User: How can a nanobody grip a surface made largely of loops and polar or charged side chains, which water already solvates well? The target is an anti-sigma factor antagonist from Pseudonocardiaceae.

Target sequence: MNTFDSSSQLETAESAESASGPNVATAVEWHDRSAVLTVSGEIDMVTAPRFEEALLEALHKEPATLVVDLSGVDFFASAGLSSLVTAYQRTDEHTELRVVATNSATVRPLQVTALDNKIPVHATREEALAA

Starting nanobody: QVQLVESGGGSVQPGESLRLSCQASGRNSDLNVMAWYRQAPGKQRELVARITWDGKKFYGDSAWGRFTISRDNTRNTVYLQMTSLNVEDTAVYYCNGYPSSGIFYADGSSYWGRGTQVTVSS

Predicted structure:
Amino acid sequence: MNTFDSSSQLETAESAESASGPNVATAVEWHDRSAVLTVSGEIDMVTAPRFEEALLEALHKEPATLVVDLSGVDFFASAGLSSLVTAYQRTDEHTELRVVATNSATVRPLQVTALDNKIPVHATREEALAA
Amino acid sequence: QVQLVESGGGSVQPGESLRLSCQASGRNSDLNVMAWYRQAPGKQRELVARITWDGKKFYGDSAWGRFTISRDNTRNTVYLQMTSLNVEDTAVYYCNGYPSSGIFYADGSSYWGRGTQVTVSS
């Protein structure tokens, strides 16, 4: 039986919380006062409510930083962008929202809507956490 | 390309105030997200404060309650008002800015100033 090992950057993280749906999966990992919400699959009108719920639940726990890691997302529709806007508007001066986006499915929609000018976008989880 | 130039650094005594400025210039210098970072000798660079084009602010733990970030979009300038300075605030302070919309840089890079020294000593 093969077990999939966690990345070394998770050595200081607390237990992850996760939620799954048909075409989207989410997991939350803590790094001190930063939360990393990792998202994989497709974000469309059907799955966006689960994505938004995960965003708002993570924000409710009042991290200093919420990193939304979209590197595993291979489709990202306007409903997903709306969820990020909602999360951005919910933040205050104590919580910063940051995004990891690595492929055209996520980068292009962020650029076209100019959301990357409001929310810092990074190429790696490590850069987003170190920002 | 964009150039970021910091000013306003200097030497002060504990409890005093300083105001840092950073002006962006050059083509596409209307940076939508701007920030102040600092690096003390022997320490890693840390975020002090960040501000978006529309004025949404974020403060790191070291700045909370003592520092105020602001910006003047007509002059492409970001400010850091620092009050109640103490010795632990001694560092080089760097201005940072993210590119404006419409262009994604493949390496994810932002623009950095060369820094301005702040020294707090009795």

Advisor: It has to repay the displaced water with matching charges, hydrogen bonds and close packing. The structures and binding effects described here may be credible, but all are computed, not measured. Numbering runs sequentially along each chain, and every mutation is in the binder.

User: What comes of arginine in place of Ser100 and tryptophan in place of Tyr105, both in CDR3?

Advisor: Ser100 grazes target Asn117, and Tyr105 has no lasting contact. The pair gives a predicted gain and becomes the current lead. Trp105 rests on target Pro120 and His122 and pairs backbones with Val121, while binder Ile103 gains target Val107, Gln111 and Asp116. Arg100 finds no steady partner. The broader ring may help seat the loop, though this variant cannot apportion credit.

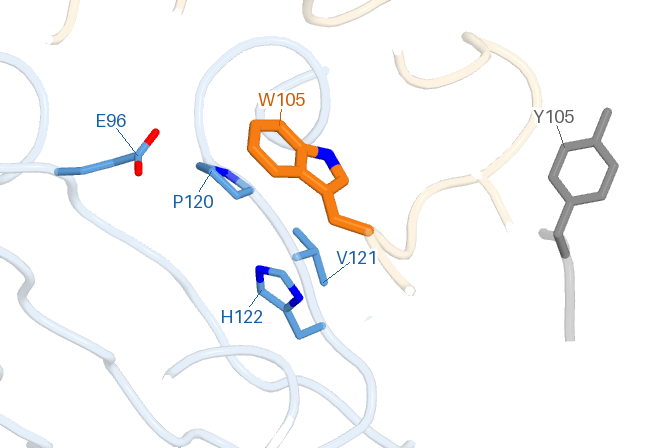
Tryptophan (orange) in place of Tyr105 (gray), with target Pro120, Val121 and His122 (blue). Here and below, any dashes link polar atoms that lie close in one sampled model; the text goes by what most predictions agree on, which may be fewer bonds.

User: And asparagine in place of Asp54, in CDR2?

Advisor: Asp54 hydrogen-bonds to target Tyr88 and forms a salt bridge with Lys118. The variant is inferior by the score. Asn54 only brushes Lys118, suggesting that a similar shape cannot substitute for negative charge.

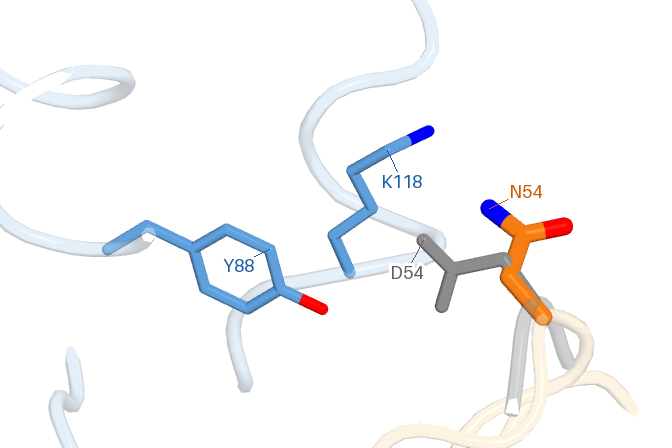
Asparagine in place of Asp54, with target Tyr88 and Lys118.

User: What about glutamate in place of Asp54 with asparagine in place of Lys56?

Advisor: Asp54 engages target Tyr88 and Lys118. Lys56, also in CDR2, lies against target Tyr88 and hydrogen-bonds to Thr91's side chain and backbone. The predicted loss is large, and no reliable pose emerges. Asparagine may be too short to reach Thr91, but the two effects are entangled.

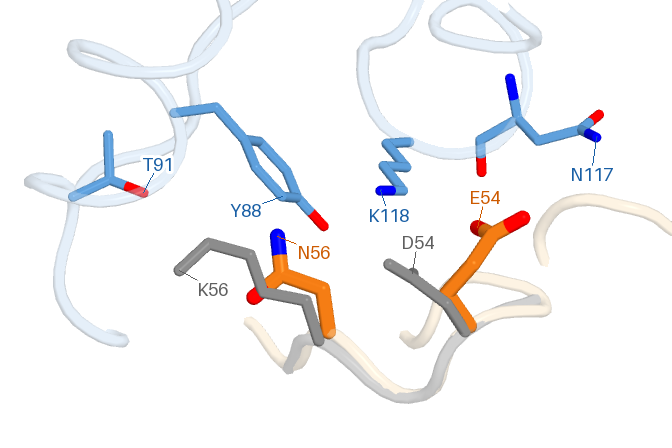
Glutamate in place of Asp54 and asparagine in place of Lys56, overlaid near target Tyr88, Thr91 and Lys118.

User: Histidine in place of Lys56 and glycine in place of Tyr59?

Advisor: Lys56 holds target Tyr88 and Thr91, while Tyr59 leans on target Glu93 and shares a backbone hydrogen bond with it. This variant is far inferior by the score and cannot be placed with confidence. Histidine lacks lysine's reach and glycine loosens the backbone, so either could be responsible.

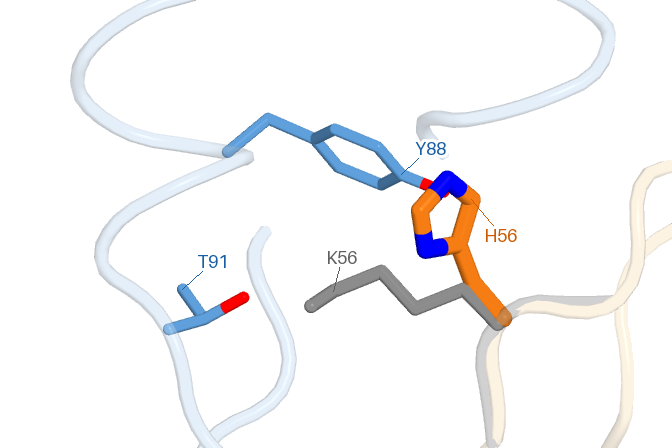
Histidine in place of Lys56, overlaid near target Tyr88 and Thr91.

User: How does leucine in place of Phe58 fare?

Advisor: Phe58, in CDR2, lies across target His94, Thr95 and Glu96. Replacing it brings a large predicted loss and an uncertain pose. Leucine is also hydrophobic, so the ring's flat shape probably matters.

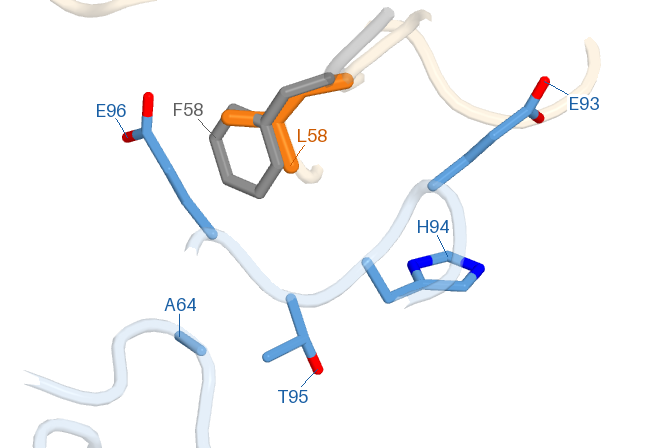
Leucine in place of Phe58, with target His94, Thr95 and Glu96.

User: What about tryptophan in place of Thr52?

Advisor: Thr52, in CDR2, touches only target Lys118. The variant is far superior by the score and becomes the current lead. Trp52 covers target Lys118 and Pro120 and hydrogen-bonds to the backbone of Asn117 and Lys118. Binder Asn32 shifts its bond to target Asn117's backbone, and binder Trp64 loses one to target His94. The indole probably suits this spot by combining a broad face with a hydrogen-bond donor.

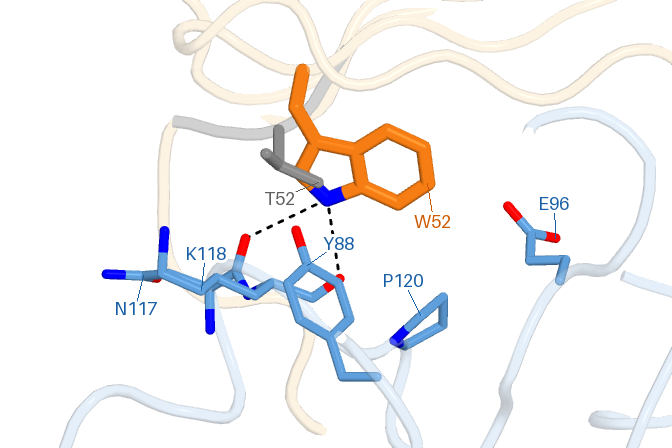
Tryptophan in place of Thr52, with target Asn117, Lys118 and Pro120.

User: And leucine in place of Phe58 with proline in place of Phe104?

Advisor: Phe58 spans target His94 to Glu96, and Phe104, in CDR3, meets target Ala123. A large predicted loss follows. Leu58 keeps the same neighbors, while Pro104 has no stable contact. Poorer packing or a constrained CDR3 could each contribute.

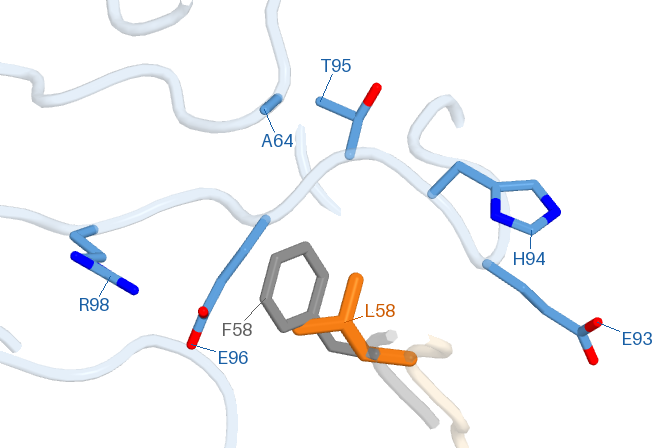
Leucine in place of Phe58, with target His94, Thr95, Glu96 and Arg98.

User: What does arginine in place of Lys57 do?

Advisor: Lys57, in CDR2, rests against target Glu93. By the score, arginine is inferior. It keeps that packing and adds a salt bridge to Glu93, so the contacts do not explain the result.

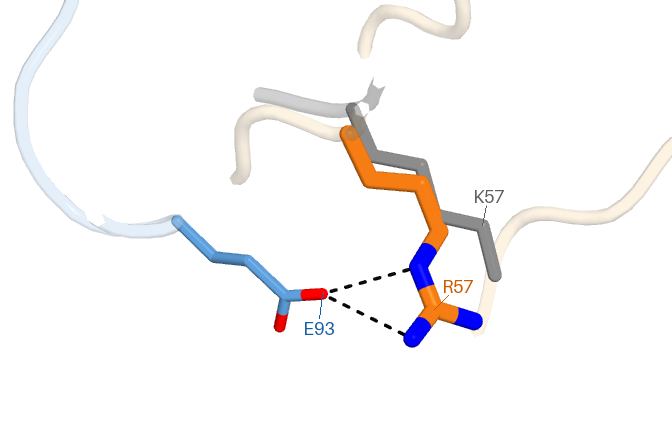
Arginine in place of Lys57, with target Glu93.

User: Valine in place of Lys56 and tyrosine in place of Ile103?

Advisor: Lys56 engages target Tyr88 and Thr91, and Ile103, in CDR3, now touches target Gln111. The result is a large predicted loss, without a trustworthy pose. Valine cannot make lysine's side-chain hydrogen bonds, though tyrosine's bulk may also interfere.

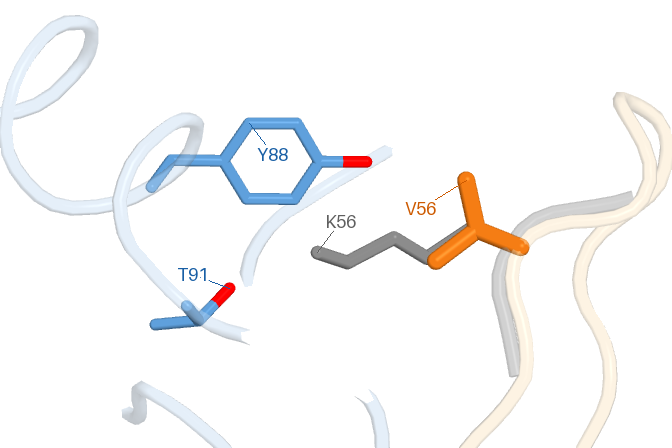
Valine in place of Lys56, overlaid near target Tyr88 and Thr91.

User: How about glycine in place of Lys57?

Advisor: This removes the side chain lying against target Glu93, and the variant is far inferior by the score. Gly57 only skims target Asp92 and Glu93, although binder Trp52 gains target Glu96. Lost packing and a floppier backbone are plausible causes.

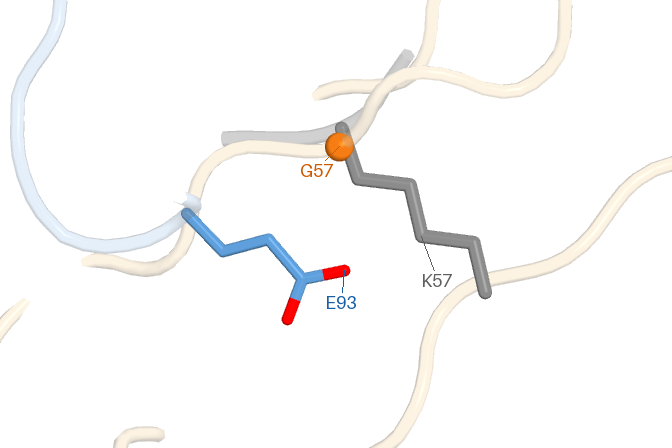
Glycine in place of Lys57, with target Glu93.

User: And proline in place of Phe58 with tyrosine in place of Ile103?

Advisor: Phe58 covers target His94 to Glu96, and Ile103 meets target Gln111. The pair produces a large predicted loss and no dependable pose. Proline removes the aromatic face and may distort CDR2, but its effect cannot be separated from tyrosine's.

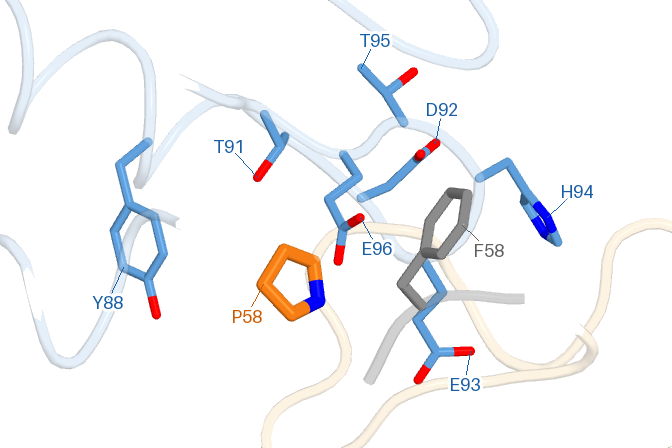
Proline in place of Phe58, overlaid near target His94, Thr95 and Glu96.

User: Isoleucine in place of Lys56 and histidine in place of Phe58?

Advisor: The lysine contacts target Tyr88 and Thr91, the phenylalanine target His94 to Glu96. The variant is far inferior by the score, with its placement unresolved. Isoleucine has no side-chain donor, and histidine is smaller and more polar than phenylalanine, so both may cost something.

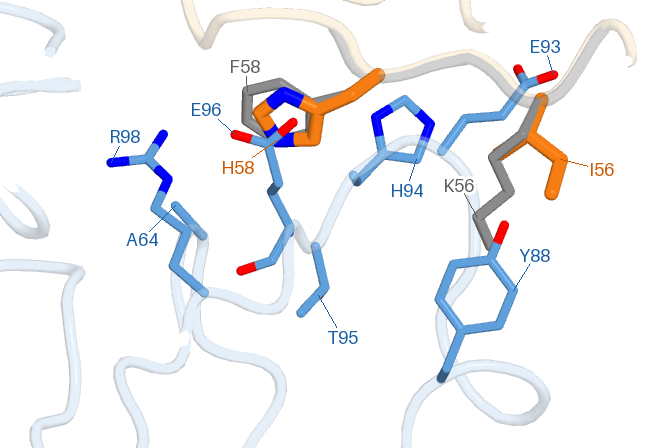
Isoleucine in place of Lys56 and histidine in place of Phe58, overlaid near target Tyr88, His94 and Glu96.

User: What happens with tyrosine in place of Trp105?

Advisor: Trp105 sits on target Pro120 and pairs backbones with Val121. Restoring the starting residue is a predicted loss. Tyr105 still touches Pro120 but lacks the backbone bond, suggesting that the larger ring helps align CDR3 with the target.

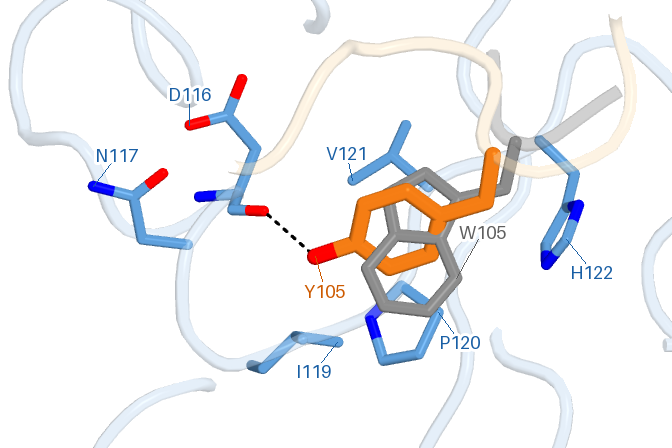
Tyrosine in place of Trp105, with target Pro120, Val121 and His122.

User: And leucine in place of Lys56?

Advisor: Lys56 lies along target Tyr88 and bonds to Thr91. This mutation alone causes a large predicted loss and leaves the pose in doubt. Hydrophobic packing seems insufficient, and a need for lysine's long, amine-tipped chain would fit the other replacements here too.

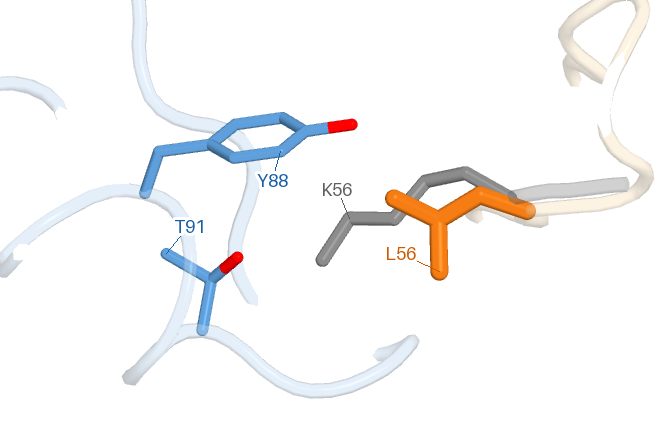
Leucine in place of Lys56, overlaid near target Tyr88 and Thr91.

User: What about alanine in place of Arg50?

Advisor: Arg50, in CDR2, forms a salt bridge with target Glu96 but sits near the like-charged target Arg98. Alanine is far inferior by the score and yields no convincing pose. The bridge probably outweighs any repulsion.

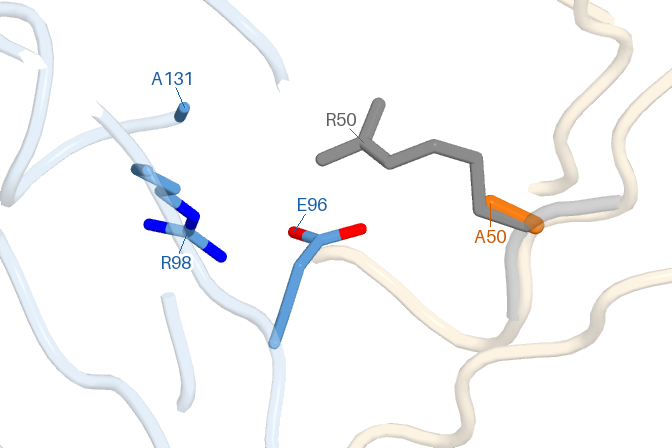
Alanine in place of Arg50, overlaid near target Glu96 and Arg98.

User: Threonine in place of Ala106 and asparagine in place of Ser109?

Advisor: Neither CDR3 residue has a steady target contact. The variant shows a predicted gain and becomes the current lead. Thr106 just grazes target Glu127, and Asn109 has no lasting partner. Elsewhere, binder Trp52 gains target Glu96, and binder Trp105's backbone bonds to target His122. The effect may be indirect, through loop shape, and neither mutation can be credited alone.

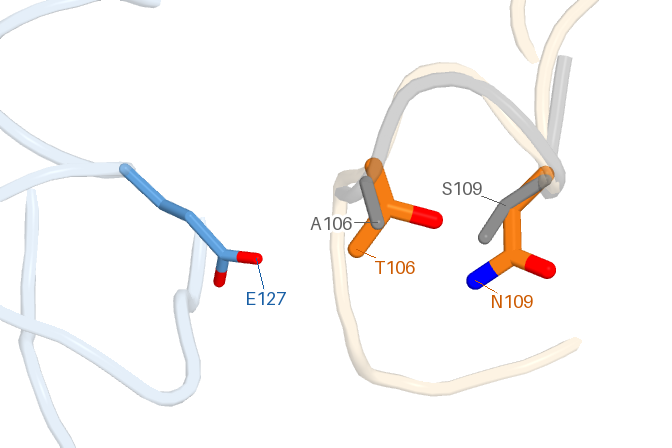
Threonine in place of Ala106 and asparagine in place of Ser109, with target Glu127.

User: How about glutamate in place of Asp54 with alanine in place of Arg100?

Advisor: Asp54 forms a salt bridge with target Lys118, and Arg100 brushes target Asn117. The score is essentially unchanged, so the current lead stays. Glu54 and Ala100 touch those respective partners only lightly. Negative charge may suffice at position 54 without a tight bridge, though the mutations could also offset each other.

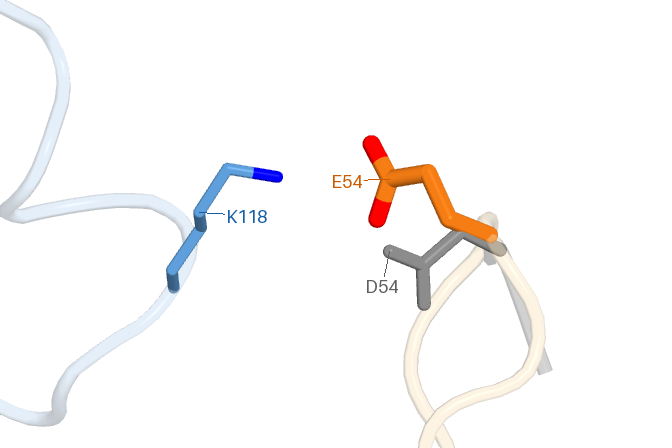
Glutamate in place of Asp54, with target Lys118.

User: And histidine in place of both Trp52 and Tyr59?

Advisor: Trp52 engages target Glu96, Asn117, Lys118 and Pro120, while Tyr59 packs and pairs backbones with target Glu93. The predicted loss is large. His52 retains only Lys118, and His59 only the backbone bond, although binder Trp105 picks up target Asp116 and Ile119. The smaller rings probably cover too little surface at one or both positions.

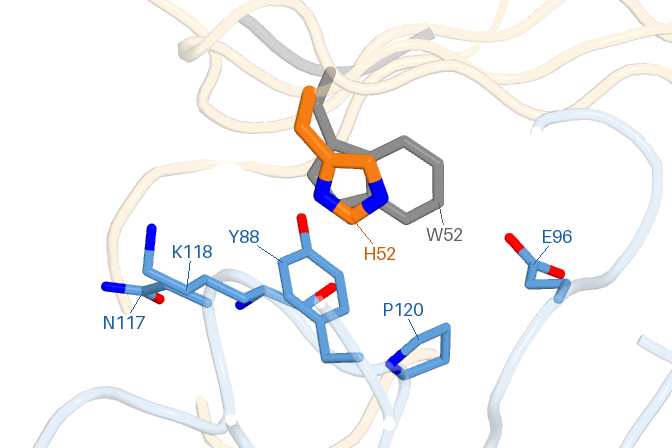
Histidine in place of Trp52, with target Glu96, Asn117, Lys118 and Pro120.

User: Where does that leave the design?

Advisor: The best overall carries Trp52, Arg100, Trp105, Thr106 and Asn109. It is far superior to the start by the score, and its interface is predicted with confidence.

Final nanobody: QVQLVESGGGSVQPGESLRLSCQASGRNSDLNVMAWYRQAPGKQRELVARIWWDGKKFYGDSAWGRFTISRDNTRNTVYLQMTSLNVEDTAVYYCNGYPRSGIFWTDGNSYWGRGTQVTVSS

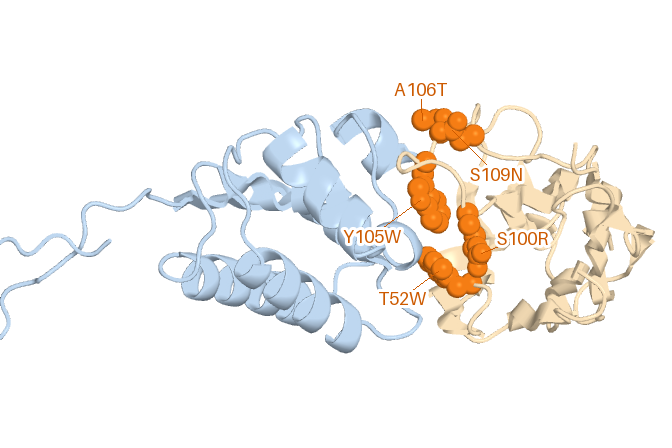
The final complex, with the target pale blue, the binder pale orange and the changed side chains as orange spheres.

User: What does this target want from a binder?

Advisor: The predictions favor a CDR2 that mixes aromatic faces with well-placed charges. Trp52 covers target Lys118 and Pro120 while bonding to the nearby backbone, and Phe58 lies over target His94 to Glu96. Arg50 and Asp54 complement target Glu96 and Lys118, respectively. Lys56 reaches along target Tyr88 to Thr91, while Lys57 and Tyr59 hold target Glu93.

In CDR3, they favor the large ring of Trp105 against target Pro120 and His122, with backbone pairing to Val121. Binder Ile103 and Phe104 add hydrophobic contacts, though neither is varied alone.

They disfavor shortening Lys56, replacing Phe58's ring, stripping the side chain from Arg50 or Lys57, and neutralizing Asp54. Even arginine in place of Lys57 is a predicted loss, so an extra salt bridge is not reason enough to keep a mutation.